# Editing a minibinder against a Crossiella phage tail-like protein

The starting design is an 85-residue helical minibinder that lays its fourth helix across the target, a phage tail-like protein from Crossiella (possibly a single domain of it). All structures and binding outcomes here are computed rather than measured.

Target sequence: MPSYRFRVAVEGDVMAFVRVTGLQTGREPIGARRHNVDFTLTRGVCAARGELWNWLGSAWGDRVAERDLAISLTNDPGPELLVTWRVRSAYPTRIAAPSFDTRHDQVAIAELTMCAESMSVEYH

Starting binder: MTEKEYELTKRIYEELKKKLEEKIKKEDLTNKEILEVADKLIEEIMKQATEKEKKDPWSPYSRIAFGLQYFVVQYIAEREEKKNQ

This is the structural model for those sequences.
Amino acid sequence: MPSYRFRVAVEGDVMAFVRVTGLQTGREPIGARRHNVDFTLTRGVCAARGELWNWLGSAWGDRVAERDLAISLTNDPGPELLVTWRVRSAYPTRIAAPSFDTRHDQVAIAELTMCAESMSVEYH
Amino acid sequence: MTEKEYELTKRIYEELKKKLEEKIKKEDLTNKEILEVADKLIEEIMKQATEKEKKDPWSPYSRIAFGLQYFVVQYIAEREEKKNQ
Repeated sequence: MPSYRFRVAVEGDVMAFVRVTGLQTGREPIGARRHNVDFTLTRGVCAARGELWNWLGSAWGDRVAERDLAISLTNDPGPELLVTWRVRSAYPTRIAAPSFDTRHDQVAIAELTMCAESMSVEYH
Repeated sequence: MTEKEYELTKRIYEELKKKLEEKIKKEDLTNKEILEVADKLIEEIMKQATEKEKKDPWSPYSRIAFGLQYFVVQYIAEREEKKNQ
């Protein structure tokens, strides 16, 4: 059973991941465009048929519904939050499935890459 | 993307998704084979894009690639759910 220490919350919906990479400040903007924060969530689960899963699939068209995320590192075994990254205006850019089994009523995600406008960090 | 480009892009995606689903069923592909076929299809699509379009997450090519990835994740999850019934 993987240790899902990274809780990802979007309004009332939650995903859980084993690892997150790329959450860092100081990425320089290019020209006049918005700040880009790129991060990857690795080995996670999302509730099937929920609004969060549907939102991930709605990234079509010229106006994607961007969402603010709260990504929290929890203690082992939980449930205390240690660090929270508040990510502004995120949308998915890449998603990959694992080759192995999943649990009932959940979608297994090997990798989920997202792009966002900005990020801030809160230590608890 | 213009409205016309968006509608064409979505139509192309729907056709590719349908053909991928048909291939999966016709050839009785395993989860690993589904991932390989989808990756190859996405690679072929991205070969048609300029370097600027590859980096632009809103280009038609990037949107089609993401759509196929999402479809594959959902397909595998639903198939695995049925195995556990």

From that helix, binder Phe66, Tyr70 and Val73 cover a largely hydrophobic surface around target Trp53, Leu56 and Ile95. The binder's first helix meets target Trp60, its second reaches target Ser99, and a loop rests on target Tyr91. Each round edits the best binder so far, called the reference.

## Round 1

Binder Phe66, in the fourth helix, lies against target Leu56, Ala59 and Pro92 through Ile95. If Phe66Met were built, would it beat the reference?

Probably not; it is predicted to fall far short. The variant has no reliable placement on the target. Methionine is also hydrophobic, so this site may need the breadth and rigidity of a ring.

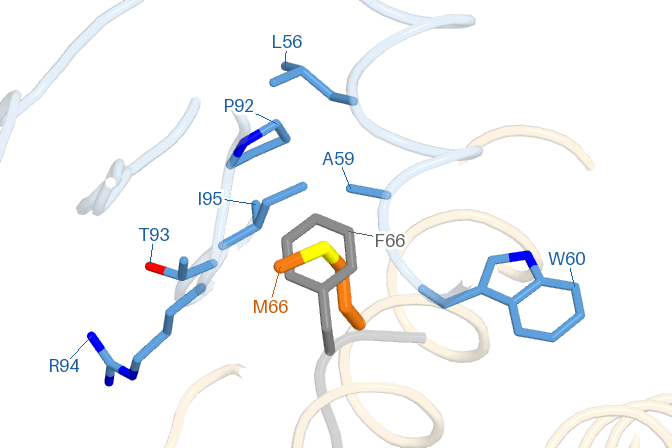
Phe66Met, with the old side chain gray, the new one orange, and target residues including Leu56, Pro92 and Ile95 blue. Here and below, any dashes link polar atoms that lie close in one sampled model; the text follows the consensus of the predictions, so the two can differ.

## Round 2

Binder Trp58 sits in a loop, touching target Val64 and Tyr91. Is it true that Trp58Lys weakens binding?

False; predicted binding is far better, and this variant becomes the reference. Lysine keeps both contacts and adds a salt bridge to target Glu66, a likely source of the gain. Binder Arg63 also picks up a hydrogen bond to the backbone of target Pro92.

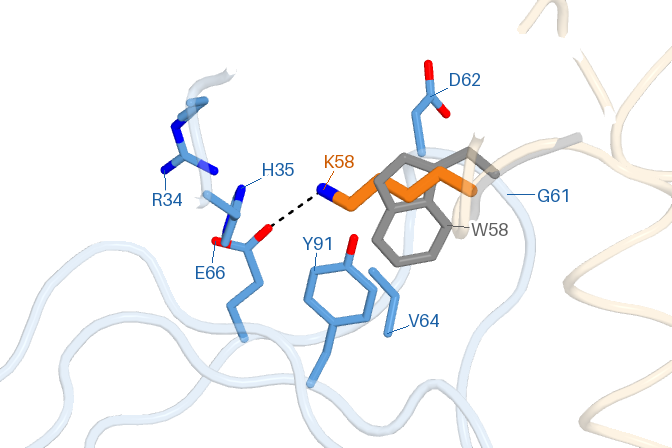
Trp58Lys beside target Val64, Glu66 and Tyr91.

## Round 3

Binder Ile64, in the fourth helix, only grazes target Trp60. Is binding gained or reduced with Ile64Ala?

Gained, by prediction, and the edit is carried forward. Alanine makes no lasting target contact. Elsewhere, binder Tyr6 gains target Gly61 and Asp62, and binder Leu35 gains target Ala97, while binder Met1 and Glu3 lose contacts. The smaller side chain may let the binder settle differently.

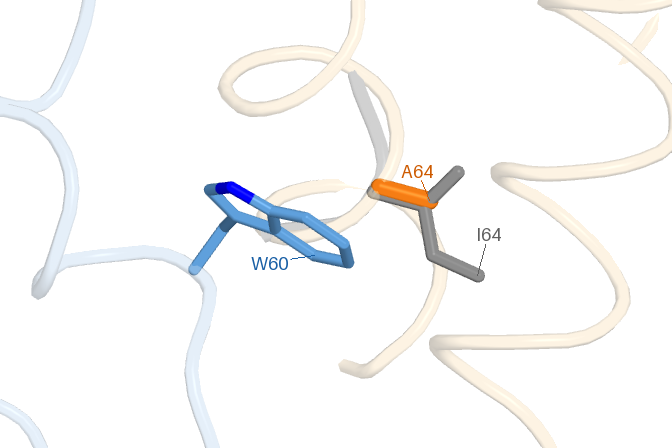
Ile64Ala near target Trp60.

## Round 4

Binder Tyr70 hydrogen-bonds to target Trp53 and presses against it, along with target Leu56 and Gly57. What does Tyr70Phe mean for binding?

Predicted binding is essentially unaltered, so the reference stays. Phenylalanine loses the hydrogen bonding but keeps those neighbours and adds target Ile95. The ring seems to matter more than its hydroxyl.

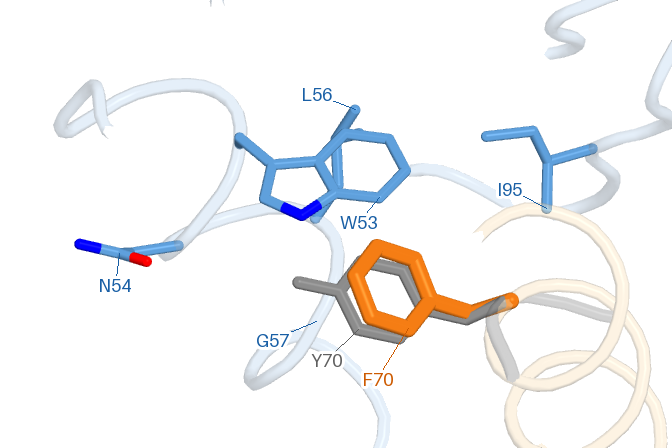
Tyr70Phe among target Trp53, Leu56, Gly57 and Ile95.

## Round 5

Binder Pro57, in the loop, touches target Tyr91 and Thr93, while binder Phe66 spans from target Leu56 to Ile95. How does binding fare with Pro57Trp and Phe66Val?

It is predicted to be severely impaired. Tryptophan keeps proline's partners, but valine loses target Leu56, Ala59 and Arg94 while gaining target Trp60. Valine may underfill the site, though the two edits cannot be separated.

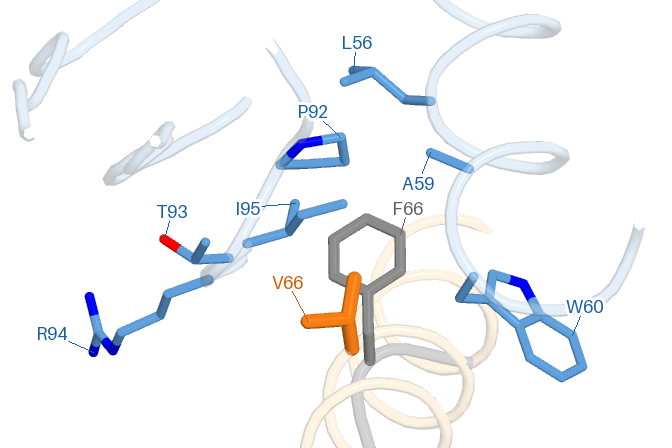
Phe66Val with target Leu56, Trp60 and Pro92 through Ile95.

## Round 6

Binder Gln69, in the fourth helix, touches target Ile95 and hydrogen-bonds to its backbone. Should Gln69Tyr bind worse than the reference?

Yes, far worse in the prediction. Tyrosine still touches target Ile95, but the hydrogen bond is gone, and binder Phe66 and Val73 lose some packing. Glutamine's amide probably suits this strand's backbone in a way a bulky ring cannot.

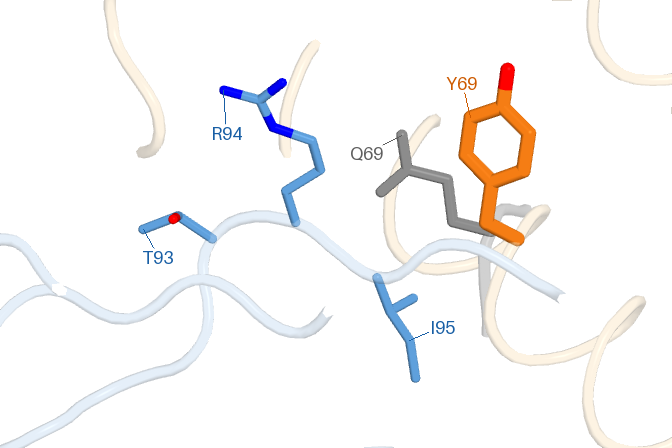
Gln69Tyr beside target Thr93, Arg94 and Ile95.

## Round 7

Binder Arg63, in the fourth helix, leans on target Trp60 and hydrogen-bonds to the backbone of target Gly61. Binder Phe66 covers the patch around target Pro92. Would Arg63Met with Phe66Val outdo the reference?

Probably not; predicted binding is far weaker. No dependable bound arrangement emerges. Losing the charge and hydrogen bond, the ring, or both could be responsible.

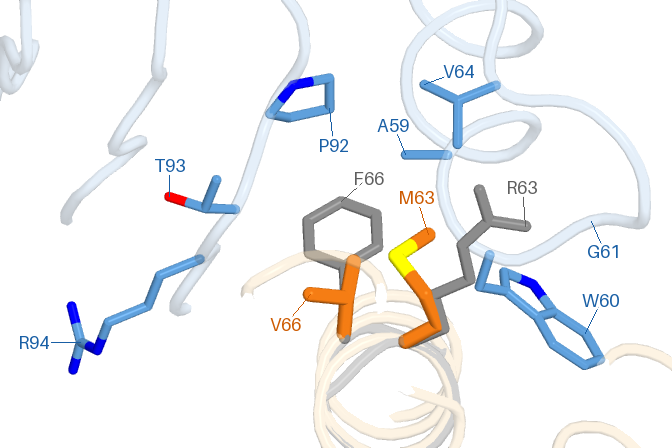
Phe66Val and Arg63Met laid onto the earlier design's pose, near target Trp60, Gly61 and Pro92.

## Round 8

Binder Gln69 bonds to the backbone of target Ile95, and binder Glu80, farther along the helix, touches target Asp101. True or false: with Gln69Val and Glu80Tyr, the binder no longer matches the reference?

True; it is expected to bind much less well. Its position on the target is uncertain. Valine's side chain cannot replace glutamine's hydrogen bond, a plausible cause, although the tyrosine may contribute.

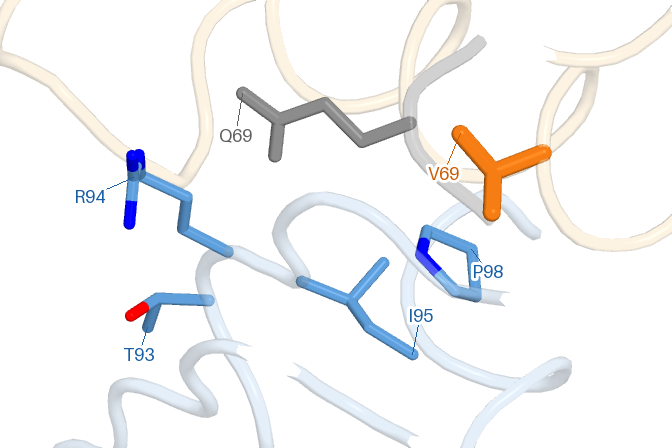
Gln69Val with target Thr93, Arg94, Ile95 and Pro98.

## Round 9

Binder Arg63 engages target Trp60 and Gly61, while binder Ile76, on the same helix, brushes target Ala97 and Pro98. Do Arg63Glu and Ile76Val raise or reduce binding?

They sharply reduce predicted binding, leaving no trustworthy model of the complex. Charge reversal near target Asp62 looks more disruptive than trimming a marginal contact, but neither edit is isolated.

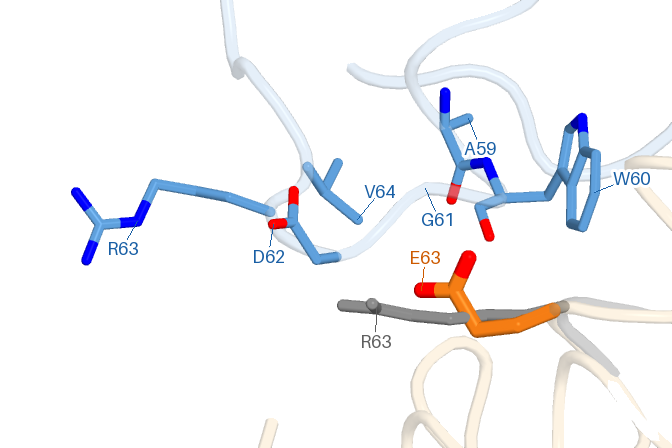
Arg63Glu laid onto the earlier design's pose, beside target Trp60, Gly61 and Asp62.

## Round 10

Binder Lys32, in the second helix, hardly reaches target Ser99. What is the consequence of Lys32Gly?

Computed binding stays about the same, and the edit is not kept. Glycine makes a similarly faint contact, suggesting that the lysine side chain adds little to the interface.

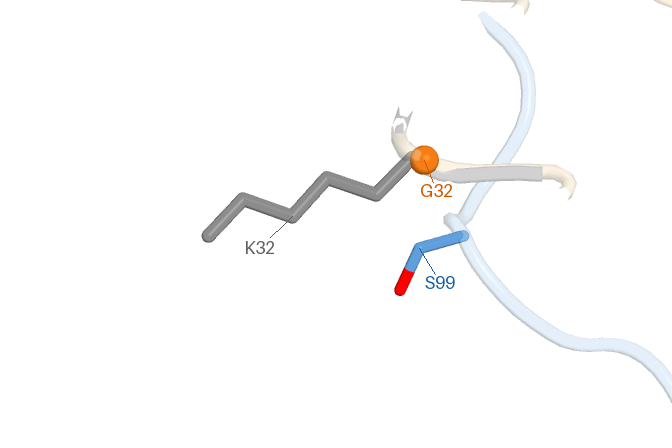
Lys32Gly near target Ser99.

## Round 11

Binder Tyr6, in the first helix, rests on target Gly61 and Asp62. How does Tyr6Met turn out?

Predicted binding is roughly unchanged, and the reference stands. Methionine retains only target Asp62, while binder Arg63 gains a contact with target Val64. An aromatic ring appears dispensable here.

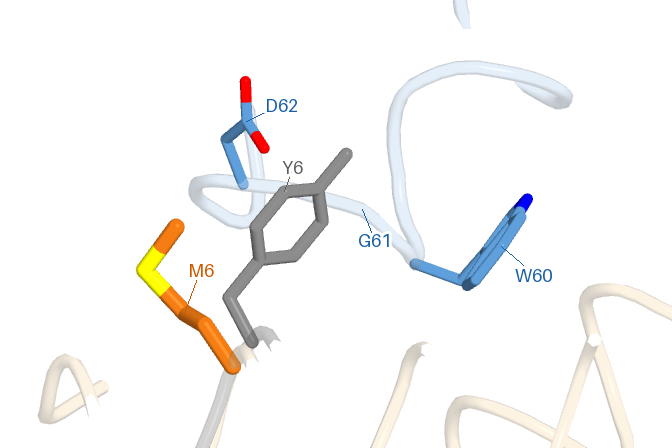
Tyr6Met beside target Trp60, Gly61 and Asp62.

## Round 12

Binder Arg63 reaches target Trp60 and the backbone of target Gly61. Should we expect Arg63Ser to bind worse than the reference?

Yes, it is predicted to be much worse. Serine scarcely meets either residue, and binder Tyr6 loses target Asp62. This single edit suggests that the target loop favors arginine's length, its positive charge, or both.

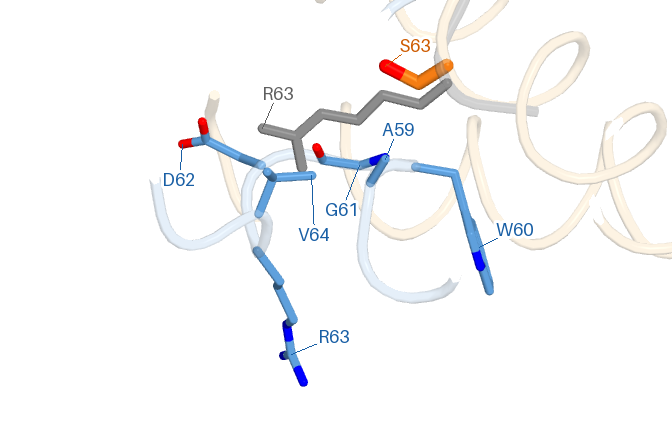
Arg63Ser facing target Ala59 through Val64.

## Round 13

Binder Tyr70 sits against target Trp53, Leu56 and Gly57, and binder Ala77, two helical turns on, touches target Val107. Would a variant with Tyr70Phe and Ala77Phe beat the reference?

Most likely, yes; predicted binding improves, and both edits enter the reference. Binder Phe70 keeps its packing without the hydrogen bonding, while binder Phe77 spreads over target Ala48, Asp105, Gln106 and Val107. Since Tyr70Phe alone is neutral on the same background, the gain probably comes from the larger side chain at position 77. Binder Arg63 meanwhile loses its bond to target Gly61.

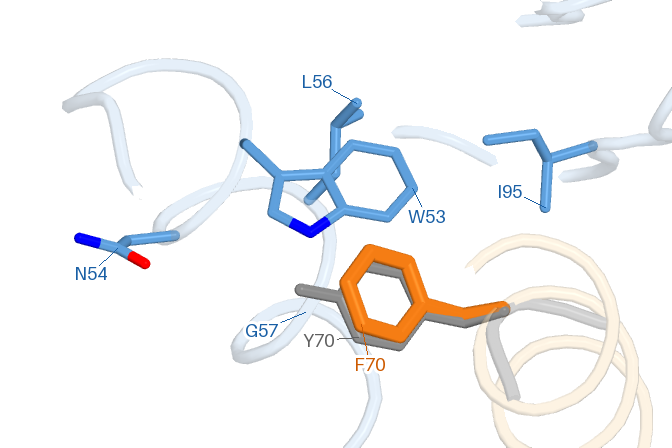
Tyr70Phe with target Trp53, Asn54, Leu56, Gly57 and Ile95.

## Round 14

Binder Tyr6 meets target Gly61 and Asp62, and binder Val73 nestles between target Trp53 and Ile95 through Ala97. Is it true that Tyr6Arg with Val73Phe binds less well than the reference?

True, and by a wide predicted margin. Arginine hydrogen-bonds to the backbone of target Asp62, and phenylalanine adds target Val107 and Ile109, while binder Gln69 loses its packing against target Ile95. The contacts do not readily explain the drop; crowding at position 73 is one possibility.

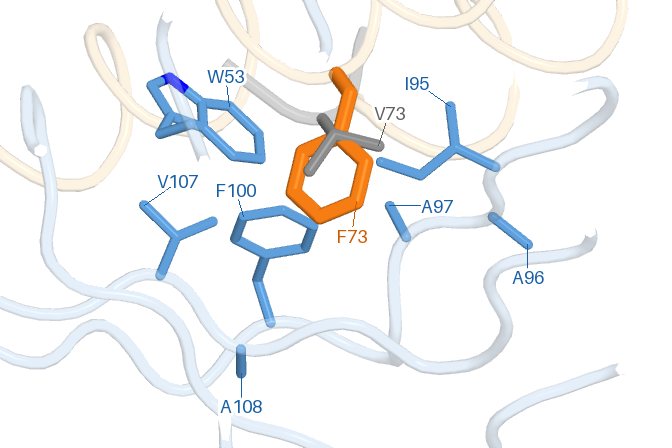
Val73Phe among target Trp53, Ile95, Ala97 and Val107.

## Round 15

Binder Arg63 now lies against target Val64, and binder Glu80 against target Asp101. Is binding gained or lost with Arg63Ser and Glu80Lys?

Much of the predicted binding is lost, and the binder finds no convincing placement. Lysine might seem a good partner for aspartate, but Arg63Ser is already damaging alone and could mask any benefit.

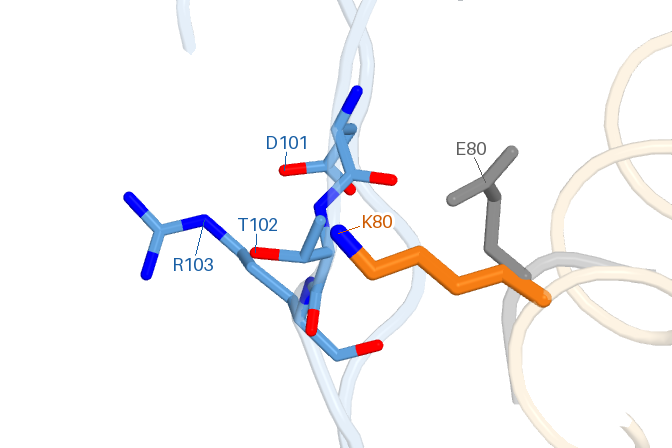
Glu80Lys laid onto the earlier design's pose, near target Asp101, Thr102 and Arg103.

## Round 16

Binder Asn31, in the second helix, hydrogen-bonds to the backbone of target Ser99, while binder Arg63 touches target Val64. What follows from Asn31Ile and Arg63Gly?

Greatly reduced binding is predicted, with no well-defined complex. Isoleucine lacks asparagine's amide, and glycine removes a long charged side chain while tending to loosen helices. Either change could be at fault.

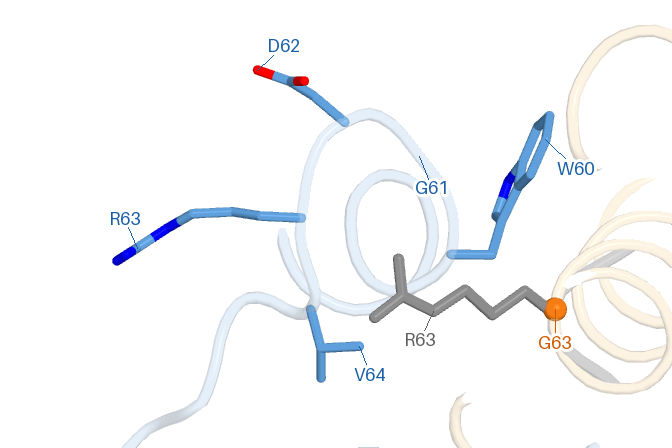
Arg63Gly laid onto the earlier design's pose, beside target Trp60 through Val64.

## Round 17

Binder Arg63 contacts target Val64, a hydrophobic residue. How would one characterise binding with Arg63Phe?

It is heavily impaired in the prediction. The binder cannot be placed with confidence, so the new contacts are unknown. Hydrophobic bulk apparently cannot stand in for a flexible, positively charged side chain.

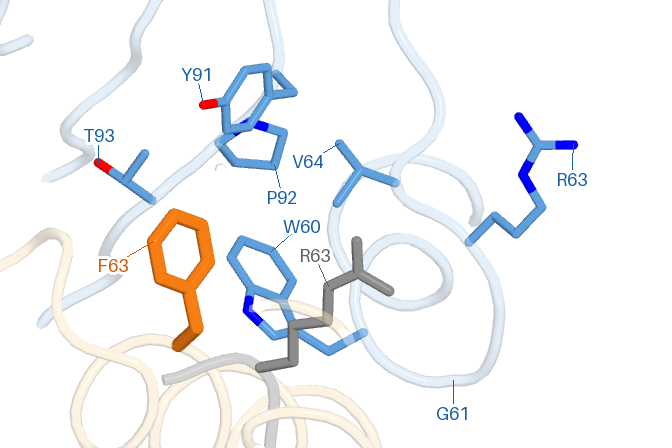
Arg63Phe with target Trp60, Val64, Tyr91 and Pro92.

## Round 18

The reference still has binder Arg63 against target Val64. Should Arg63Lys bind worse?

No, it is predicted to bind about as well, and the reference stays. Lysine lies against target Trp60 and hydrogen-bonds to the backbone of target Gly61. Like arginine, it offers a long chain with a positive, hydrogen-donating tip, probably the combination the other replacements lack.

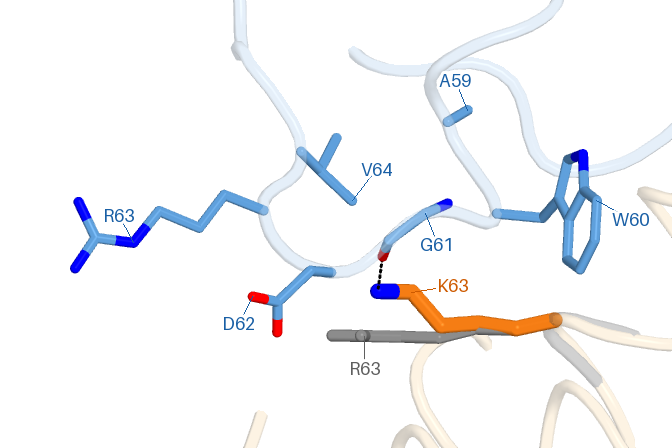
Arg63Lys beside target Trp60, Gly61 and Val64.

## What does this target want from a binder?

The best design comes from round 13 and carries Trp58Lys, Ile64Ala, Tyr70Phe and Ala77Phe. It is predicted to bind far better than the start, with a confidently modelled interface.

Final binder: MTEKEYELTKRIYEELKKKLEEKIKKEDLTNKEILEVADKLIEEIMKQATEKEKKDPKSPYSRAAFGLQFFVVQYIFEREEKKNQ

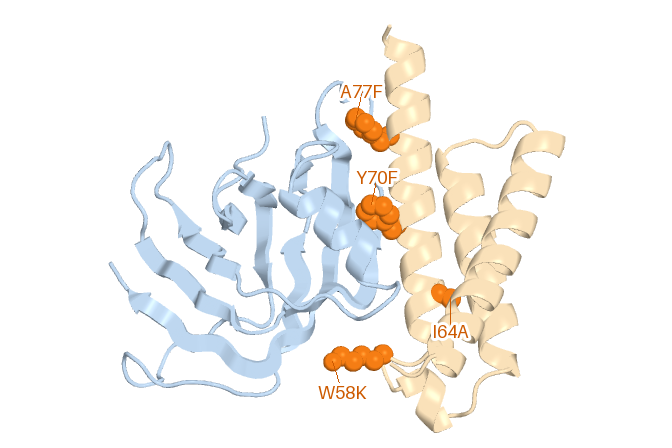
The final complex, with the target pale blue, the binder pale orange, and side chains that differ from the start as orange spheres.

The predictions favor a hydrophobic stripe along the binder's fourth helix. It includes Phe66 against target Pro92 through Ile95, either aromatic residue tried at position 70 against target Trp53, and Phe77 around target Val107. Compact Val73 is the safer choice between them, though its replacement is tested only in a pair.

Around that stripe, they favor specific polar partners: binder Gln69 for the backbone of target Ile95, binder Lys58 for target Glu66, and arginine or lysine at binder position 63 for the target's Trp60 to Val64 loop. Alanine is preferred to isoleucine at binder position 64, while positions 6 and 32 tolerate the single edits tried.

The predictions argue against giving up the ring at binder position 66, the amide at 69, or the long positive side chain at 63. Added contacts alone are a poor guide, since a variant can touch more target residues and still be predicted to bind far worse.